User: What surface does this nanobody cover on its target, an archaeal DUF424 family protein?

Target: MVIVGDDMVAKVRVNMFPCENKTEIEVVSNSDGDFIITVVSSCAKAKKFIEGLNPLSLTDLSNKSESKIFKKFIESDMSANCLVLSGVLTAGWVEAGMIARSMAKKGVPLSIEFIE

Starting nanobody: EVQLVESGGGVVQPGGSLRLSCAASGSTSGISLSAWYRQAPGKQRELVALILSSGTPNSADSVKGRFTISRVNAKDTVYLQMNSLRPEDTALYYCYMWQRIGGRDSKYWGQGTLVTVSS

This is the structural model for those sequences.
């Protein structure tokens, strides 16, 4: 599909510390209102977490108590503080239109910073 | 086993308002999310607003501040209040509901109600 105008792929990169793994997450919607995740990661746990999640529903992205994303994260061996969960949700929200693509294009990171 | 019927569409001038309704019938227990989508000619269907079973609403960024989704009693009727309408809001508006019962997921789409915003 050719992207025209302000269109961009809903894609995020999660950079973790101290493990230093990088995970790139892309979410694309289909005509039936479902969302498909594609992942590239140096982290086997992140790949395993995302494996089998497709397809996602709007409920999975927005309703925490009924989300298979949250359920799988809870049942997984992912560290509780791993930002990959937030990465999936953020890419999904951009694709769903809950975060404006114009805001996503600014490239401002969502971040947690150690401060002294 | 859930049927969705939209109503309230019509022709309205820019700056005007409309209120869309979606009536759900059949086995409506277990609806965890209701939403409105729209599709303009030649474009992909896009989310407009959603409301969770908790009653928490959310609007897509493109209509935030102008459109509000709400629900009345027992989750059988969902509304979309559309204010400050613009020509780019012209589209076929679809009701959508997600149902989860006993681990089974079902999604339901209405047939749509047409909104035309023109002078």
């Amino acid at each position: 599909m050719v992207i025209v105008g302000d269109d961009m792929v809903a894609k995020v990169r999660v950079n973790m510390f101290p493990c230093e793994n990088k995970t790139e997450i892309e979410v694309v919607s289909n005509s039936d209102g479902d969302f498909i995740i594609t992942v590239v990661s140096s982290c086997a746990k992140a790949k395993k977490f995302i494996e089998g999640l497709n397809p996602l529903s709007l409920t999975d992205l927005s309703n925490k108590s009924e989300s298979k994303i949250f359920k799988k994260f809870i049942e997984s061996d992912m560290s509780a503080n791993c930002l990959v969960l937030s990465g999936v949700l953020t890419a999904g929200w951009v694709e769903a239109g809950m975060i404006a693509r114009s805001m996503a294009k600014k490239g401002v990171p969502l971040s947690i910073e150690f401060i002294e | 086993e859930v049927q969705l019927v939209e109503s309230g569409g019509g022709v309205v001038q820019p700056g005007g308002s409309l209120r869309l309704s979606c009536a759900a019938s059949g086995s409506t227990s277990g609806i965890s999310l209701s939403a409105w989508y729209r599709q303009a000619p030649g474009k992909q269907r896009e989310l407009v607003a959603l409301i969770l079973s908790s009653g928490t609403p959310n609007s897509a960024d493109s209509v935030k501040g102008r459109f509000t989704i709400s629900r009345v009693n027992a989750k059988d009727t969902v509304y979309l209040q559309m204010n400050s309408l613009r020509p780019e809001d012209t589209a076929l508006y679809y009701c959508y509901m997600w149902q989860r019962i006993g681990g089974r997921d079902s999604k339901y789409w209405g047939q749509g109600t047409l909104v035309t915003v023109s002078s």

Advisor: It covers a largely helical patch and the loops beside it, where the target's hydrophobic L58 and M98 are bordered by polar S57, T59, S62 and N63 and by acidic D32, D34 and E66. Numbering is sequential along each chain, with no antibody scheme. All structures and binding effects here are predictions, and experiments might show otherwise.

User: Which binds more strongly, the starting nanobody or its S32L+L50Y+N58Y+K107N variant?

Advisor: The start is predicted to bind far more strongly and remains the current lead. Its S32 hydrogen-bonds to target N63 and E66, its L50 and N58 rest against target M98, and its K107 forms salt bridges with target D32 and D34. The variant cannot be placed reliably, and no single swap can be blamed.

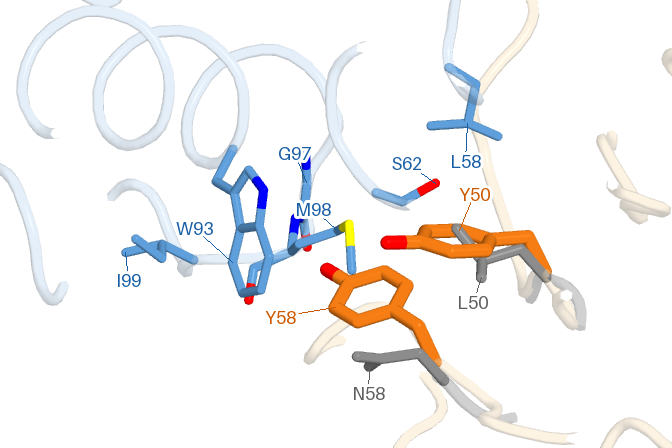
L50Y+N58Y is overlaid on the earlier pose near target L58, W93 and M98, with old side chains gray, new ones orange and target residues blue. The close-ups each come from a single predicted structure, whose polar contacts are dashed; some don't hold up in repeat predictions, and the text doesn't count them.

User: Does S32T bind more tightly than the current lead?

Advisor: No, predicted binding is essentially unchanged, so serine stays. In CDR1, threonine only grazes target T59 and N63, giving up the hydrogen bonds to N63 and E66. Binder K107 also loses its salt bridge to target D32, suggesting these links are dispensable here.

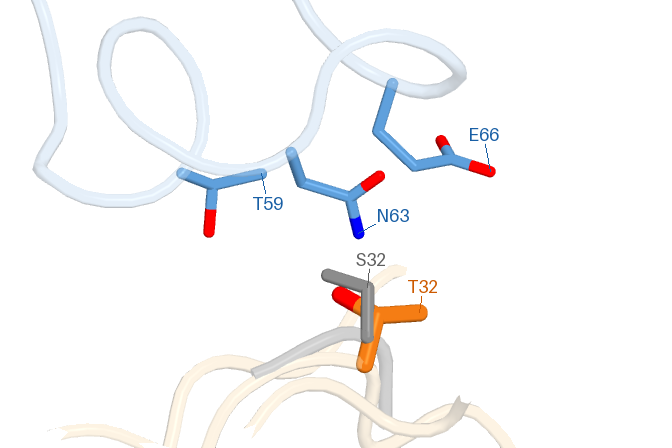
S32T is shown with target T59, N63 and E66.

User: What is the verdict on L50G?

Advisor: It is predicted to be highly detrimental and is dropped. This CDR2 leucine lies against target L58, S62 and M98, and with glycine no dependable pose emerges. Removing the side chain probably leaves a hole in the hydrophobic center of the interface.

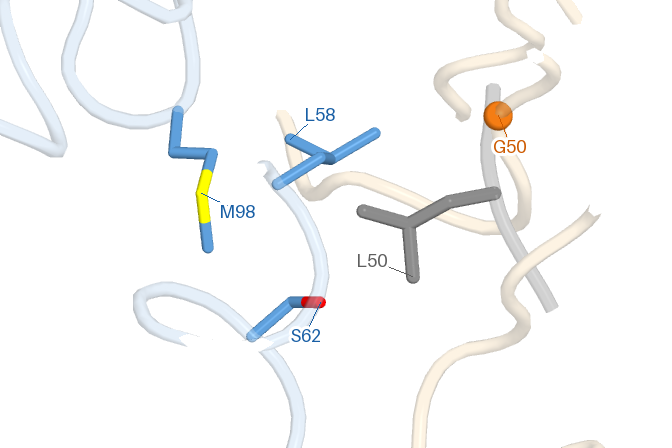
L50G is shown with target L58, S62 and M98.

User: Would binding suffer with W98E+R100D?

Advisor: No, predicted binding improves greatly, making this the current lead. In CDR3, W98 simply leans on target S57 and T59, whereas glutamate hydrogen-bonds to both and to the backbone of target L58 and T59. A carboxylate plausibly suits these hydroxyl and amide donors. Binder D100 loses arginine's hydrogen bond to the target E66 backbone and puts negative charge near that acid. Elsewhere, binder S32 trades target E66 for T59, and binder S53 bonds to target N63. E98 looks the likelier contributor, though neither swap is isolated.

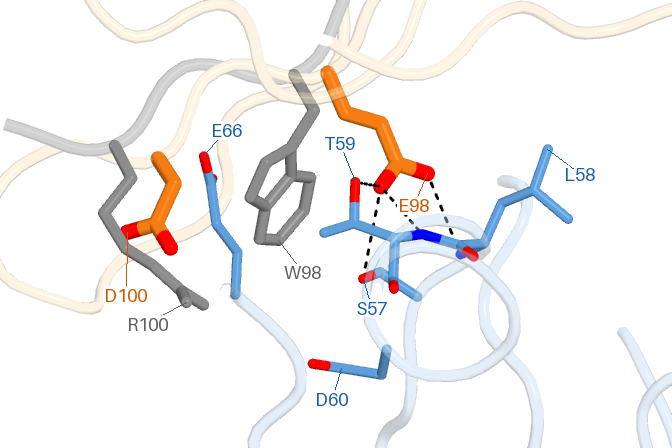
W98E+R100D is shown with target S57, L58, T59, D60 and E66.

User: Does N58L+E98W leave binding intact?

Advisor: No, it severely impairs predicted binding, and the lead stands. Binder N58 only brushes target W93, while binder E98 supplies the hydrogen bonds around target T59. Losing those may be the larger cost, but the variant has no trustworthy pose to confirm it.

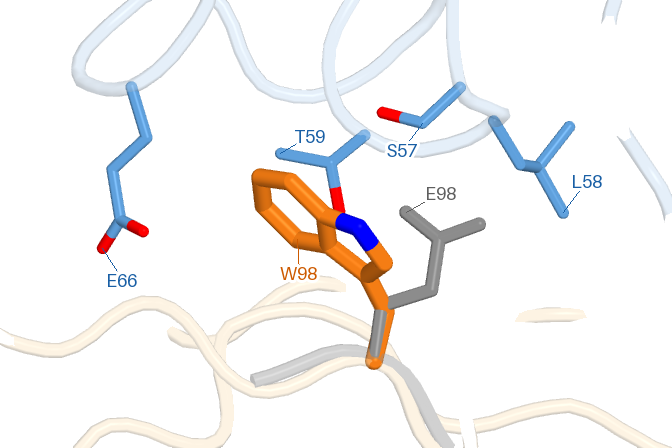
E98W is overlaid on the earlier pose near target S57, L58 and T59.

User: How does N58L+E98Y+I101V+D105I rank against the current lead?

Advisor: The lead is predicted to bind far more strongly and is kept. Binder I101 has no stable contact, but E98 and D105 both hydrogen-bond to target S57. The variant's placement is uncertain; removing both carboxylates may loosen CDR3's hold on that polar spot.

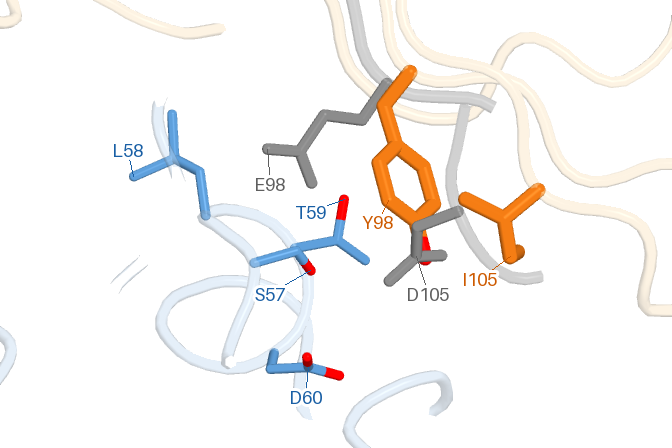
E98Y+D105I is shown with target S57, L58, T59 and D60.

User: Is binding tighter with S32M+L33F+L50F+S53G?

Advisor: No, it is computed to be much weaker, so nothing carries forward. The lead's two serines bond to target T59 and N63, and its two leucines meet target L58. Lost hydroxyls or crowding by the rings could matter, but no reliable pose settles it.

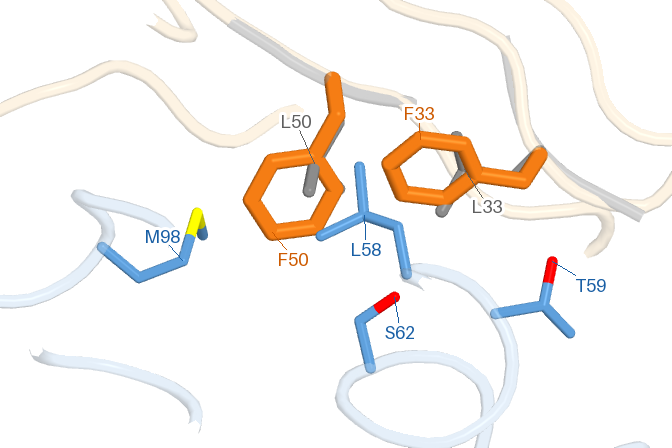
L50F+L33F is overlaid on the earlier pose near target L58, T59, S62 and M98.

User: And the verdict on N58F?

Advisor: Beneficial in the predictions, so it joins the current lead. In CDR2, asparagine hardly reaches target W93, whereas phenylalanine settles against target M98. Aromatic rings pair well with methionine, which probably explains the gain.

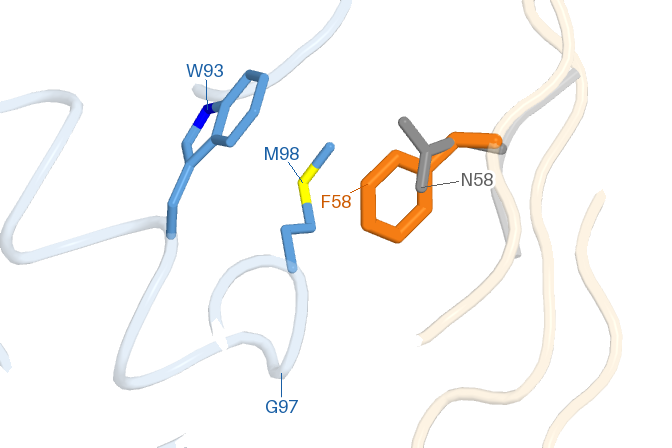
N58F is shown with target W93, G97 and M98.

User: Would L33I+L52I+F58N+E98W hurt binding?

Advisor: Yes, predicted binding suffers badly, and the lead holds. Its L33 contacts target L58 and T59, and its L52 contacts target S62 and N63. The variant finds no convincing pose. Besides reshaping those leucines, it removes the helpful F58 ring and the E98 carboxylate, so several losses may add up.

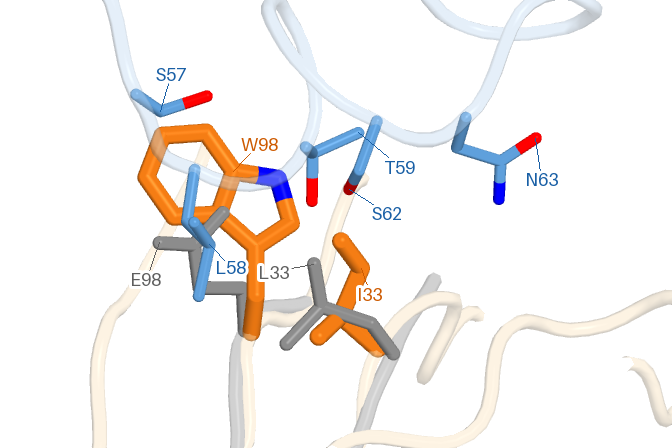
E98W+L33I is overlaid on the earlier pose near target S57, L58 and T59.

User: Does binding survive L33V?

Advisor: Yes, predicted binding is essentially untouched, and the lead keeps leucine. Valine covers the same target residues, L58 and T59, so a smaller branched chain seems sufficient. Binder Y96 gains contact with target L58, and binder R45 bonds to the target S31 backbone, without evident benefit.

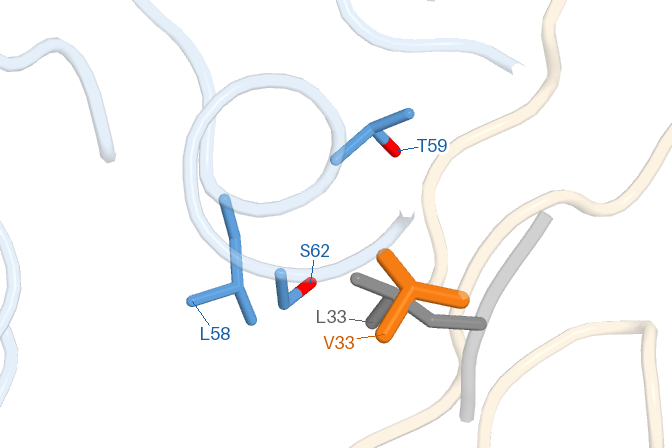
L33V is shown with target L58, T59 and S62.

User: Which is stronger, L33M+F58Y or the current lead?

Advisor: The lead has the stronger predicted binding and stays. Binder M33 still meets target L58 and T59, and binder Y58 still meets target M98. Framework D61 loses its hydrogen bond to the target A100 backbone, but the contacts do not clearly explain the decline.

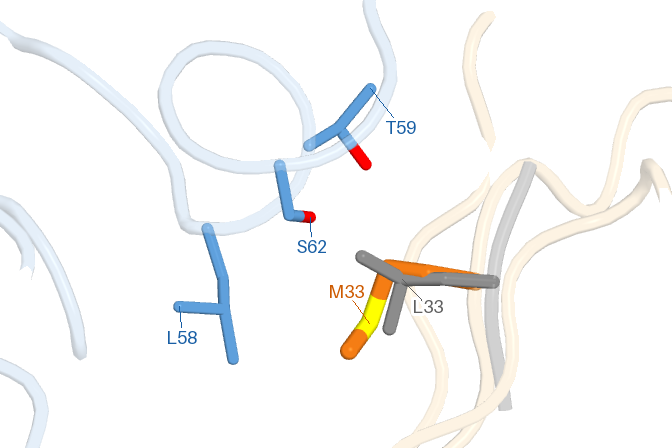
L33M is shown with target L58, T59 and S62.

User: Does L52I+E98W tighten binding?

Advisor: No, modelled binding is far weaker, and both swaps are dropped. Binder I52 keeps leucine's contacts with target S62 and N63. Tryptophan lies against target S57 and T59 without glutamate's hydrogen bonds, and binder D105 and S32 lose their bonds to those same residues. New framework packing on target L58 apparently cannot replace that polar network.

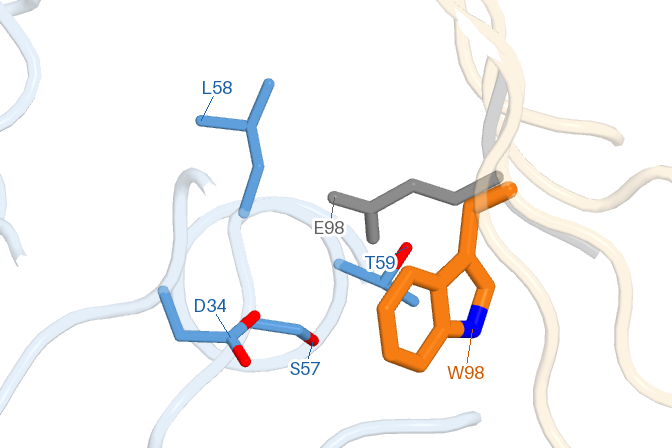
E98W is shown with target D34, S57, L58 and T59.

User: What is the verdict on L33F+D100Y?

Advisor: Strongly detrimental by prediction, so the lead is unchanged. Tyrosine removes the binder's negative charge near target E66, yet the variant has no well-defined pose. Phenylalanine may be too bulky for leucine's place against target L58 and T59, though either swap could be responsible.

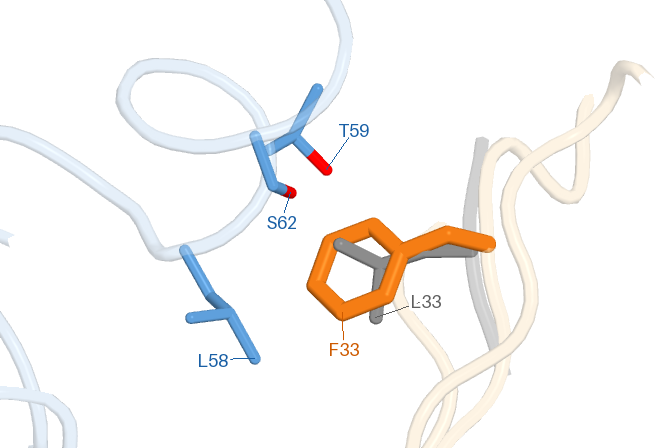
L33F is overlaid on the earlier pose near target L58, T59 and S62.

User: Would binding suffer with L50F alone?

Advisor: No, it is expected to hold steady, and leucine is retained. The ring keeps leucine's contacts with target L58 and M98 and adds S62, while binder D61 and D105 lose hydrogen bonds. The site seems to accept a larger hydrophobic group without rewarding it.

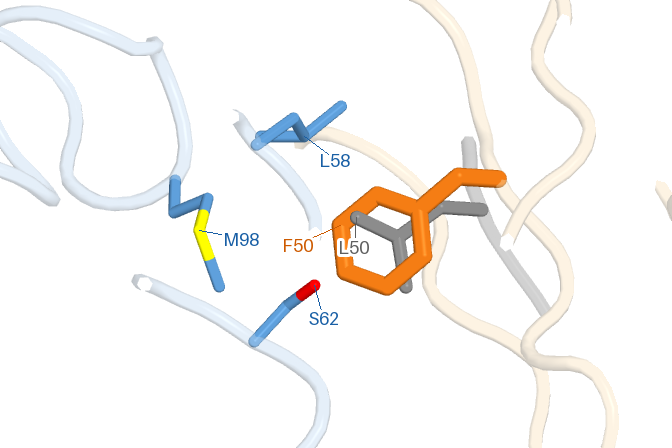
L50F is shown with target L58, S62 and M98.

User: Does S32L+L33W preserve binding?

Advisor: No, predicted binding falls sharply, and the variant is set aside. Leucine lacks the hydroxyl that binder S32 can offer target T59, and tryptophan may overfill the space beside target L58 and T59. Without a credible pose, both explanations are tentative.

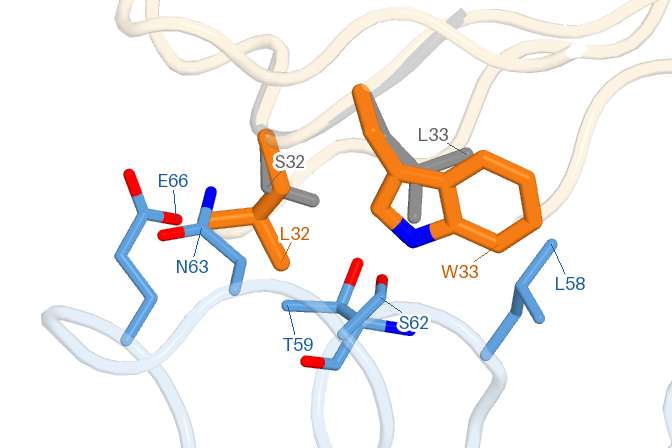
S32L+L33W is overlaid on the earlier pose near target L58, T59, N63 and E66.

User: How does S29F+P57I+F58I+I101L compare with the current lead?

Advisor: The lead is predicted to be far stronger and remains in place. Binder positions 29, 57 and 101 make no lasting contact before or after, and I58 still touches target M98. However, binder L50 loses target M98, and binder S32 loses its backbone bond to target N63. Losing the ring, or the proline's restraint on CDR2, might shift the fit.

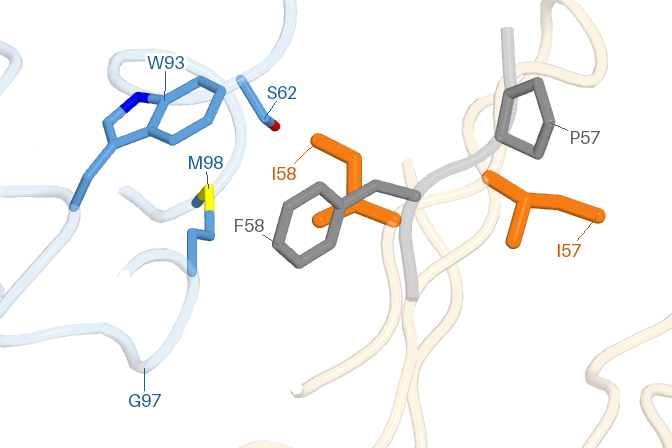
F58I+P57I is shown with target S62, W93, G97 and M98.

User: Does S32Y+L33V+S54T+D100R bind more tightly?

Advisor: Yes, it is predicted to, and it becomes the current lead. Where binder D100 sits near the like-charged target E66, arginine forms a salt bridge with target D60, rests on T59, and hydrogen-bonds to S57 and the E66 backbone. Binder Y32 gives up target T59, keeps the backbone bond to N63 and lies against E66. Binder V33 retains leucine's contacts, and position 54 still has no stable partner. Better charge matching is a plausible cause, but the credit cannot be divided.

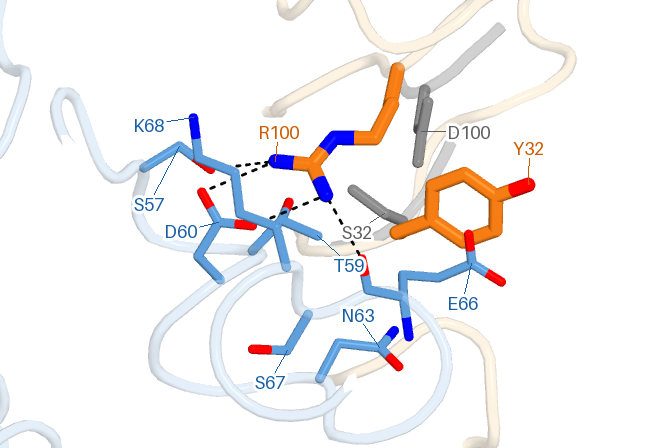
D100R+S32Y is shown with target S57, T59, D60, N63 and E66.

User: What is the verdict on Y32N+L50R+F58L+Y96K?

Advisor: It is predicted to be detrimental and is not adopted. Binder N32 retains target N63 and E66, and binder L58 reaches target W93 as well as M98. But binder R50 keeps only target L58, losing S62 and M98, while binder K96 leaves target L58 and just skims G33. Placing charges at this hydrophobic patch probably costs packing. Binder R100 also loses target S57 and T59.

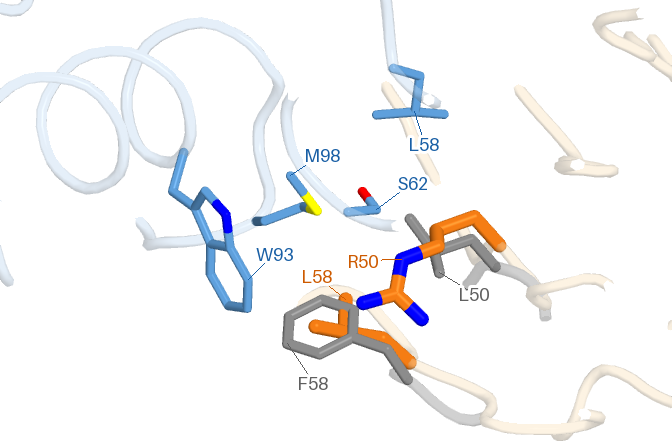
L50R+F58L is shown with target L58, S62, W93 and M98.

User: Which design is best overall?

Advisor: It is the start plus S32Y+L33V+S54T+N58F+W98E, with position 100 back to its original arginine. It is predicted to bind far better than the start, with a confidently modelled interface.

Its sequence: EVQLVESGGGVVQPGGSLRLSCAASGSTSGIYVSAWYRQAPGKQRELVALILSTGTPFSADSVKGRFTISRVNAKDTVYLQMNSLRPEDTALYYCYMEQRIGGRDSKYWGQGTLVTVSS

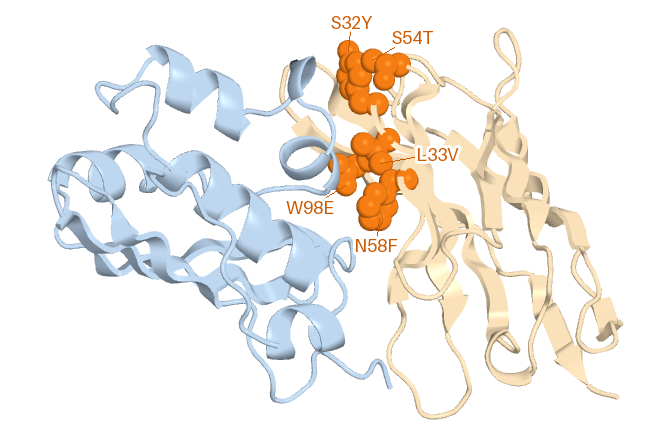
The whole final complex shows the target in pale blue and the binder in pale orange, with side chains that differ from the start as orange spheres.

User: What does this target want from a binder?

Advisor: The predictions favor hydrophobic cover for target L58 and M98: leucine or phenylalanine at binder position 50, phenylalanine at 58, and leucine or valine at 33, with binder Y96 alongside.

At the polar border, they favor binder E98, hydrogen-bonding to target S57, T59 and the nearby backbone. Every variant that replaces it fares far worse, although always with other swaps present. The best combination also sets binder R100 against target D60, binder Y32 against target E66, and binder L52 and S53 against target N63.

The predictions argue against emptying binder position 50. Less certainly, because the swaps come in groups, they disfavor aromatic residues at 33 or 98 and positive charges at 50 and 96.